A binder for this site on hemerythrin, from Desulfobulbaceae, has to deal with mixed chemistry: helices and a neighboring loop in which greasy side chains lie among acids and bases. It must cover the nonpolar patches without stranding the charges beside them.

Target sequence: MGAIDELNAEHQAIEQMLRVLRVLGHRLRLGAAVPPAHVDSMMEFLDVFVDRCHHAKEEEHLFPALAAVGVRDRGGPLEALRNERQRGRELVGQLRAGLAKRATDPLGGGLAFAAAAEEYQGLMLLHMDKESGMLFAAADIRLSKETDRELSAAFARLEHERIGDGVHQRLHAAFDQMCTLYLS

The starting design is a 66-residue minibinder: RDDRRRRFLRMRRYRLRRFRRRLRRHRDSDDFDDIFWDLWYEYNRFFPSFVSSNDDFDSFLYYFRR

Folding the sequences together gives this model.
């Protein structure tokens, strides 16, 4: 299913950037130098690629499509996944708070960043495992090929409207650079 | 590589294959949602201990990639 394959490919990118996030957290906790641009790129990836694009595709298009064919919108898996994303947003806020704290308490801020990064990684790995292993399988089984085409078109529109070409290019370049620098 | 990790991956594959098979039997039925919710709950009850944030992150990456 083309729409699901796209979301799974995005999960692979997120998993790699979560590894980068952990390396950055470890370095900041120890007081080691990290280029500010790399931290900025990581935070942009979490805000734009993950939350504003990937999660939005799921919440604004995939979840409603599943609800239209009888999957409960509340009291079940879809609500559980939404709650986890809200917690994820709170943890991204804690990453930013840790970064801001570094201005007056570099080691304390680095420790706070690293702690939030580890909790965010755990949350997101579990979240994506449930999606890839269970939710996407249910979608492949229940949704029609026509709905798949509609989702793919909607995902393309959302990506174009929410990200824009300049930001899209910047995110891809940052992803490639940071994976090369930190994951070898 | 790790025996514990290899056993986890085999059990995960087995449970997900069984999950898909059972859900596919009900793909067009009125009880699809109930079956999906029951299987979702069962899966989440079974695997919480393998994805704890207390474990080494590199080990978790191998777990999810394989």
């Amino acid at each position: 299913m083309g729409a699901i394959d796209e979301l799974n490919a995005e999960h692979q990118a997120i998993e790699q950037m979560l590894r980068v996030l952990r390396v950055l957290g470890h370095r900041l906790r120890l007081g080691a130098a990290v280029p500010p641009a790399h931290v900025d790129s990581m935070m942009e990836f979490l805000d734009v690629f993950v939350d504003r694009c990937h999660h939005a595709k799921e919440e604004e298009h995939l979840f409603p499509a599943l609800a239209a064919v009888g999957v409960r919108d509340r009291g079940g898996p879809l609500e559980a996944l939404r709650n986890e994303r809200q917690r994820g947003r709170e943890l991204v806020g804690q990453l930013r708070a840790g970064l801001a704290k570094r201005a007056t308490d570099p080691l304390g801020g680095g420790l706070a960043f690293a702690a939030a990064a580890e909790e965010y990684q755990g949350l997101m790995l579990l979240h994506m495992d449930k999606e890839s292993g269970m939710l996407f399988a249910a979608a492949d089984i229940r949704l029609s090929k026509e709905t798949d085409r509609e989702l793919s078109a909607a995902f393309a529109r959302l990506e174009h409207e929410r990200i824009g070409d300049g930001v899209h290019q910047r995110l891809h370049a940052a992803f490639d650079q940071m994976c090369t620098l930190y994951l070898s | 590589r790790d025996d514990r990790r290899r056993r986890f991956l085999r059990m995960r594959r087995y449970r997900l294959r069984r999950f898909r098979r059972r859900l596919r039997r009900h793909r067009d039925s009125d009880d699809f949602d109930d079956i999906f919710w029951d299987l979702w709950y069962e899966y989440n009850r079974f695997f919480p201990s393998f994805v704890s944030s207390n474990d080494d992150f590199d080990s978790f990456l191998y777990y999810f990639r394989r």

Structures and outcomes alike come from computation, with nothing measured in an assay. Each step applies swaps to the working design, the best so far, and is compared with it. Swapped residues always belong to the binder.

Step 1 is R20M+V51I. Arg20, in helix 1, rests on target Ala137, and Val51, in helix 2, on target Leu126. Computed binding goes down. Met20 keeps the alanine contact, Ile51 meets target Gly122 instead, and binder Ser29 and Phe32 lose contacts with target Arg142 and Val71. The lost charge or the bulkier branch could be responsible.

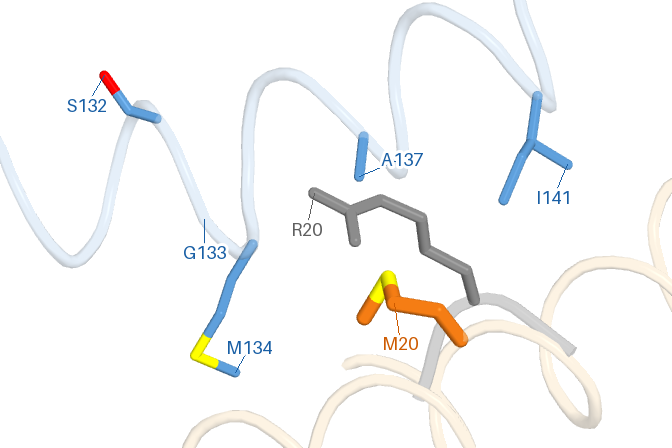
R20M near target Gly133, Ala137 and Ile141, with the old side chain gray, the new one orange and target residues blue. The close-ups each come from a single predicted structure, whose polar contacts are dashed; some don't hold up in repeat predictions, and the text doesn't count them.

Step 2, Y43M+F64L, replaces a helix 2 tyrosine that hydrogen-bonds to target Asp129 and touches Met134, along with a helix 3 phenylalanine lying against Asp129. The variant scores level with the working design. Met43 retains only the Met134 contact and Leu64 has no steady partner, so neither ring seems essential.

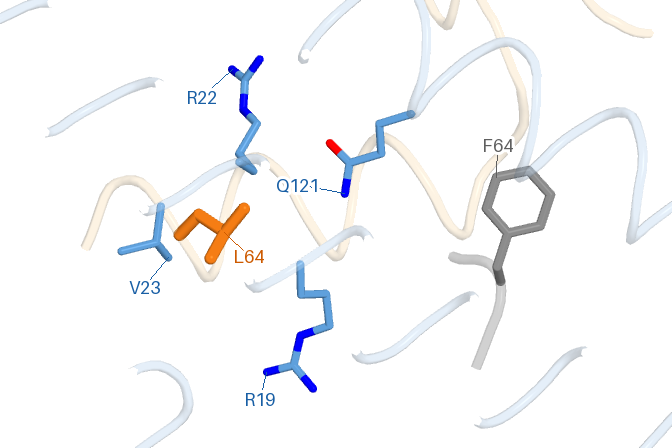
F64L with target Arg19, Arg22, Val23 and Gln121, the old binder overlaid on the new pose.

Step 3 makes S29G+W40F. Loop residue Ser29 bonds through its backbone to target Arg142, while Trp40, in helix 2, sits among target Pro77, Leu81, Lys130 and Met134. Computed binding holds steady. Glycine makes the same backbone bond, and Phe40 reaches the same partners, so a smaller aromatic ring appears adequate in this setting.

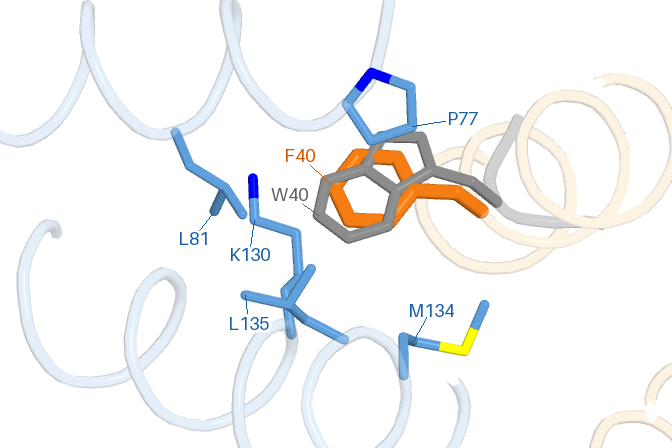
W40F among target Pro77, Leu81, Lys130, Met134 and Leu135.

In step 4, R12P+L39Q, helix 1 gives up the salt bridge from Arg12 to target Asp129, and helix 2 a leucine that grazes target Met134. The pair is predicted to diminish binding. Pro12 has no steady contact, Gln39 leans on Met134, and the pose shifts. Proline removes a charge and tends to disrupt helices, a plausible cause, though it is not tested alone.

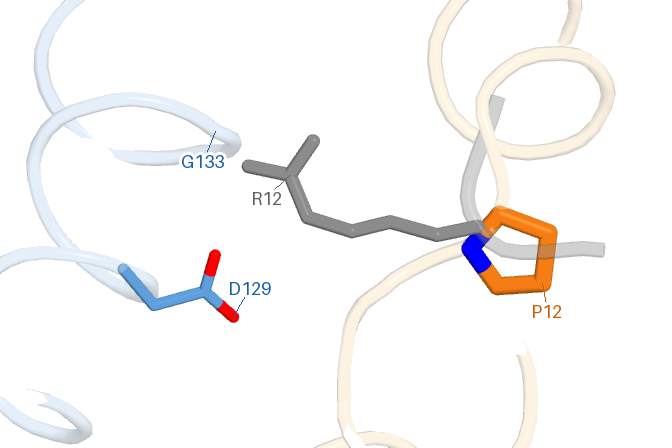
R12P beside target Asp129 and Gly133.

Step 5 tries R20H+R65K. Arg20 lies on target Ala137, and Arg65, in the tail, presses against the like-charged target Arg19. Predicted binding is essentially unchanged. His20 keeps Ala137 and adds a hydrogen bond to the backbone of target Gly133, while Lys65 only brushes Arg19. Position 20 apparently can do without arginine here.

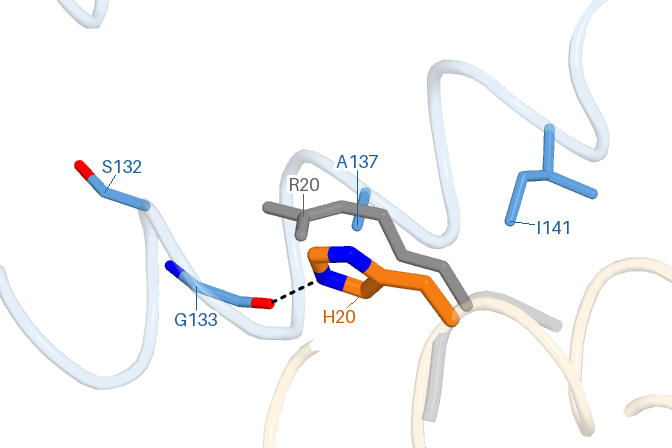
R20H with target Ser132, Gly133, Ala137 and Ile141.

Step 6 is L16Q+N44S. Leu16, in helix 1, covers target Gly133, and Asn44, in helix 2, just reaches target Lys130. Computed binding goes up, and this becomes the working design. Gln16 still covers Gly133, and Ser44 skims Lys130 and Met134. Elsewhere, binder Arg20 gains a salt bridge to target Asp140, and binder Phe36 and Trp40 add target Met134 and Leu135 respectively, although Ser29 and Phe32 each lose a contact. The gain may come from this resettling, and neither swap can claim it alone.

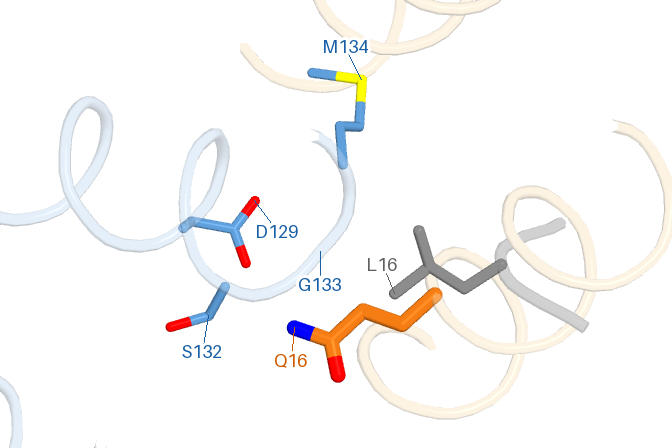
L16Q near target Asp129, Ser132, Gly133 and Met134.

Step 7 brings F32I+L61F. Phe32, in helix 2, lies against target Ala138 and Arg142; Leu61, in helix 3, hardly reaches target Leu125. The result scores far below the working design. Ile32 trades Ala138 for target Gly70 and Val71, and Phe61 spreads over target Glu15, Arg19 and Leu125. The salt bridges from binder Arg20 to Asp140 and binder Asp34 to Arg72 disappear. Either swap may unseat the binder, and the added contacts do not compensate.

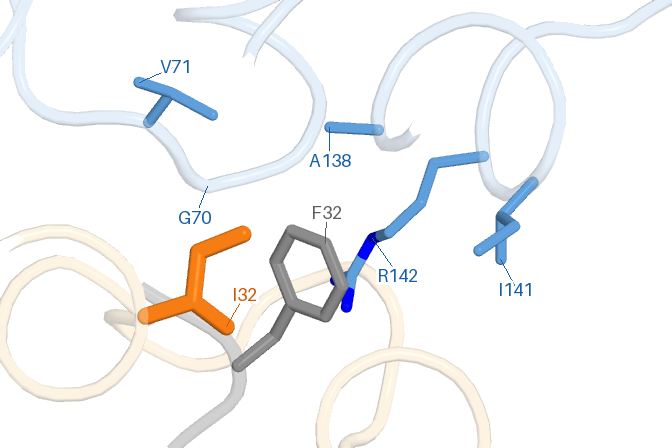
F32I with target Gly70, Val71, Ala138, Ile141 and Arg142.

Step 8, F60L+F64E, removes two helix 3 rings that both touch target Leu125, with Phe64 now also meeting target Glu15. Computed binding hardly moves. Leu60 contacts target Leu125 and Leu126, Glu64 grazes Leu126, and binder Tyr43 loses its hydrogen bond to Asp129. As in step 2, this flank seems tolerant.

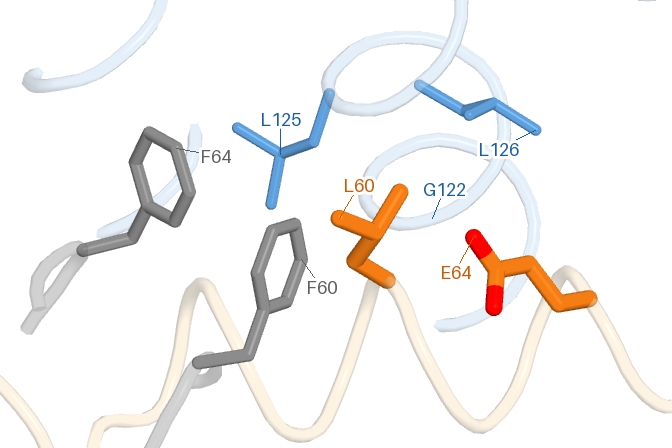
F60L and F64E near target Gly122, Leu125 and Leu126, with the old binder superimposed on the new pose.

Step 9 makes F36M+R66L. Phe36, in helix 2, nestles among target Val71, Pro77, Met134, Leu135 and Ala138, whereas the terminal Arg66 has no steady partner. Computed binding falls sharply. Met36 keeps only Val71 and Met134, and binder Trp40 loses target Pro77, Leu81 and Leu135. Leu66 finds target Leu125. A flexible chain probably fills the hydrophobic hollow less well than a flat ring, loosening its neighbor too.

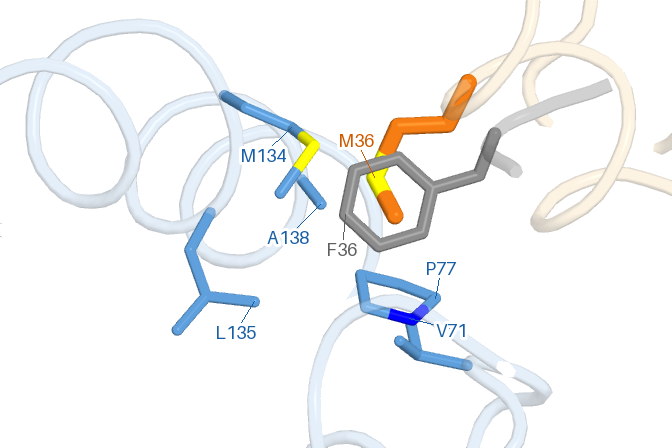
F36M among target Val71, Pro77, Met134, Leu135 and Ala138.

Step 10 is F47I+R66D, changing a helix 2 ring that touches target Leu126 and Asp129, plus the unengaged Arg66. It scores on a par with the working design. Ile47 keeps Leu126 and Asp66 finds no partner, suggesting that a smaller hydrophobe suffices at 47.

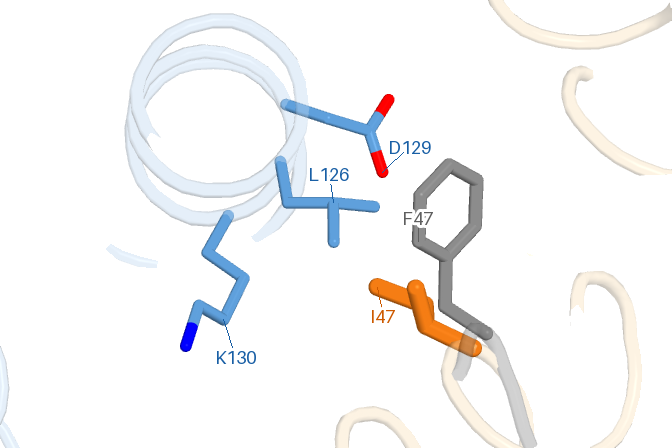
F47I beside target Leu126, Asp129 and Lys130.

Step 11, R65W+R66D, alters the tail, where Arg65 lightly touches target Arg19 and Arg66 has no lasting contact. Predicted binding stays about where it was. Trp65 lies across target Leu18, Arg19 and Leu125, and Asp66 forms a salt bridge with Arg19, while binder Phe36 loses Met134. Contacts made by a possibly mobile tail may be worth little.

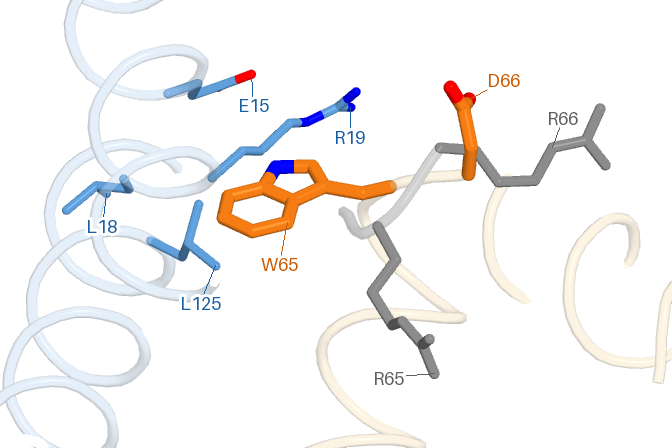
R65W and R66D with target Glu15, Leu18, Arg19 and Leu125, the old binder laid over the new pose.

Step 12 tries L39M+Y43R in helix 2. Leu39 skims target Met134, and Tyr43 touches it while hydrogen-bonding to target Asp129. There is no clear change in computed binding. Met39 remains marginal, and Arg43 keeps Met134 while forming a salt bridge to Asp129. Tyrosine, methionine and arginine all reach Met134, which may matter more than the polar bond.

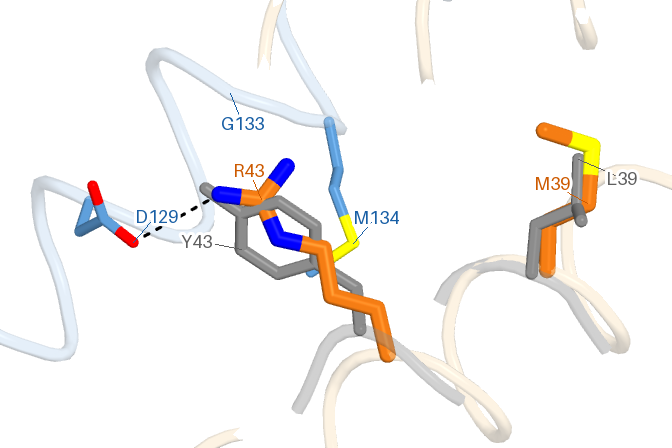
Y43R and L39M near target Asp129, Gly133 and Met134.

Step 13 combines F47I+F57P. Phe47 touches target Leu126 and Asp129, and loop residue Phe57 by now has no steady target contact. The pair is predicted to boost binding and becomes the working design. Ile47 meets target Leu126 and Lys130, and Pro57 stays off the target. Binder Gln16 adds Ser132 and binder Leu23 adds Ala137, while some other contacts lapse. Since F47I was neutral alongside R66D, the proline may be helping, perhaps by stiffening the loop before helix 3. The contacts do not settle it.

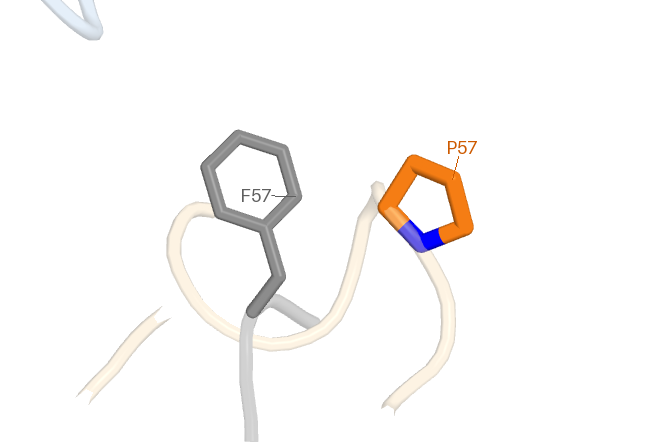
F57P, with the old binder overlaid on the new pose and no target residue near enough to draw.

Step 14 is D33E+W40F. Asp33, in helix 2, touches target Gly70 and Val71 and holds Arg72 by both a salt bridge and a hydrogen bond to its backbone. Trp40 contacts target Pro77, Leu81, Lys130 and Met134. Computed binding drops steeply. Glu33 keeps the salt bridge but loses the backbone bond and Val71, and Phe40 misses Leu81. W40F was tolerated in step 3, so the longer acid is the likelier cause, though the background has since changed.

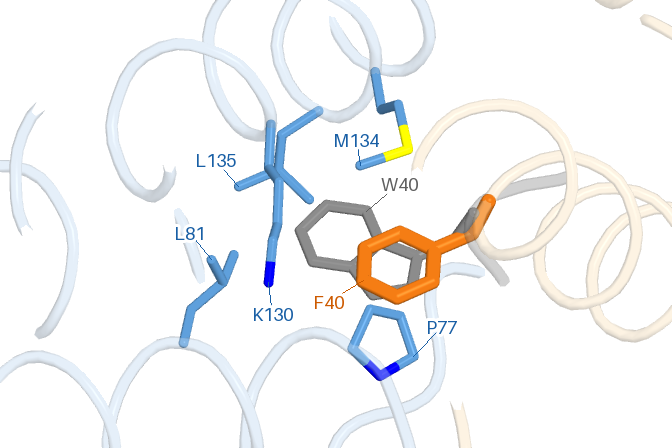
W40F with target Pro77, Leu81, Lys130, Met134 and Leu135.

Step 15 makes F19N+D58E. Binder Phe19, in helix 1, rests on target Met134, and Asp58, in helix 3, brushes target Arg22. The variant scores below the working design. Asn19 still touches Met134 and bonds to the backbone of target Gly133, Glu58 has no steady contact, and binder Leu23 loses Ala138. A small amide is probably poorer cover for methionine than a ring.

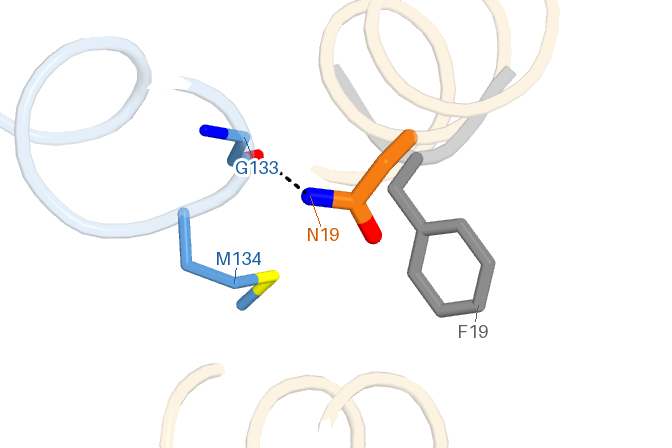
F19N beside target Gly133 and Met134.

Step 16 is R12L+F36I. Arg12 now forms a salt bridge with target Glu15, and Phe36 occupies its hollow between target Val71 and Met134. The swaps are predicted to diminish binding greatly. Leu12 only grazes target Asp129, and Ile36 keeps just Val71 and Ala138, losing Pro77, Met134 and Leu135. This echoes step 9, although the lost salt bridge may contribute, as in step 4.

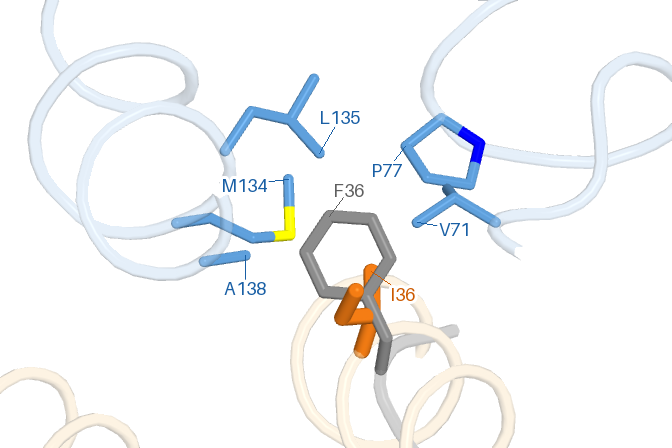
F36I among target Val71, Pro77, Met134, Leu135 and Ala138.

The best design overall comes from step 13 and carries L16Q+N44S+F47I+F57P. It scores above the start, and its interface is confidently predicted.

Final sequence: RDDRRRRFLRMRRYRQRRFRRRLRRHRDSDDFDDIFWDLWYEYSRFIPSFVSSNDDPDSFLYYFRR

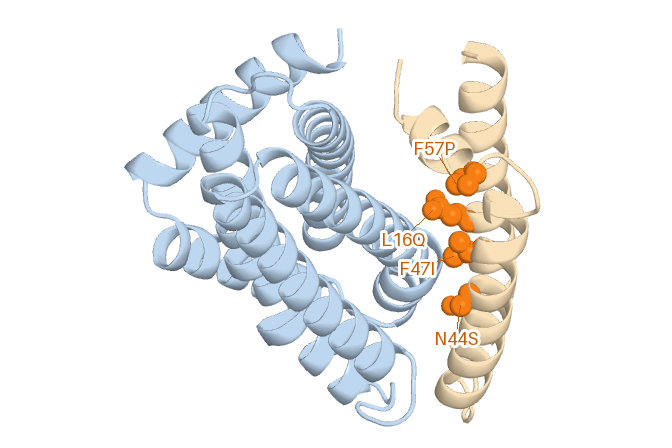
The final complex, with the target pale blue, the binder pale orange and side chains that differ from the start as orange spheres.

The predictions favor an aromatic core on binder helix 2: phenylalanine at 36 in the hollow formed by target Val71, Pro77, Met134, Leu135 and Ala138, and a large ring at 40, most safely tryptophan. Binder Phe19 over target Met134 and Phe32 against Ala138 and Arg142 also look worth keeping. Around that core, they favor a short acid at 33 for target Arg72, and arginines at 12 and 20 for target Glu15 and Asp140, though histidine at 20 was tolerated earlier. Gln16 with Ser44, and Ile47 with Pro57, are supported as pairs. Positions 43, 60 and 64 to 66 accept varied side chains, and extra tail contacts bring no predicted gain.

Since all swaps came in pairs, individual blame remains an inference. The predictions argue against aliphatic replacements at 32 or 36, a longer acid at 33, a small polar residue at 19, and proline or leucine at 12.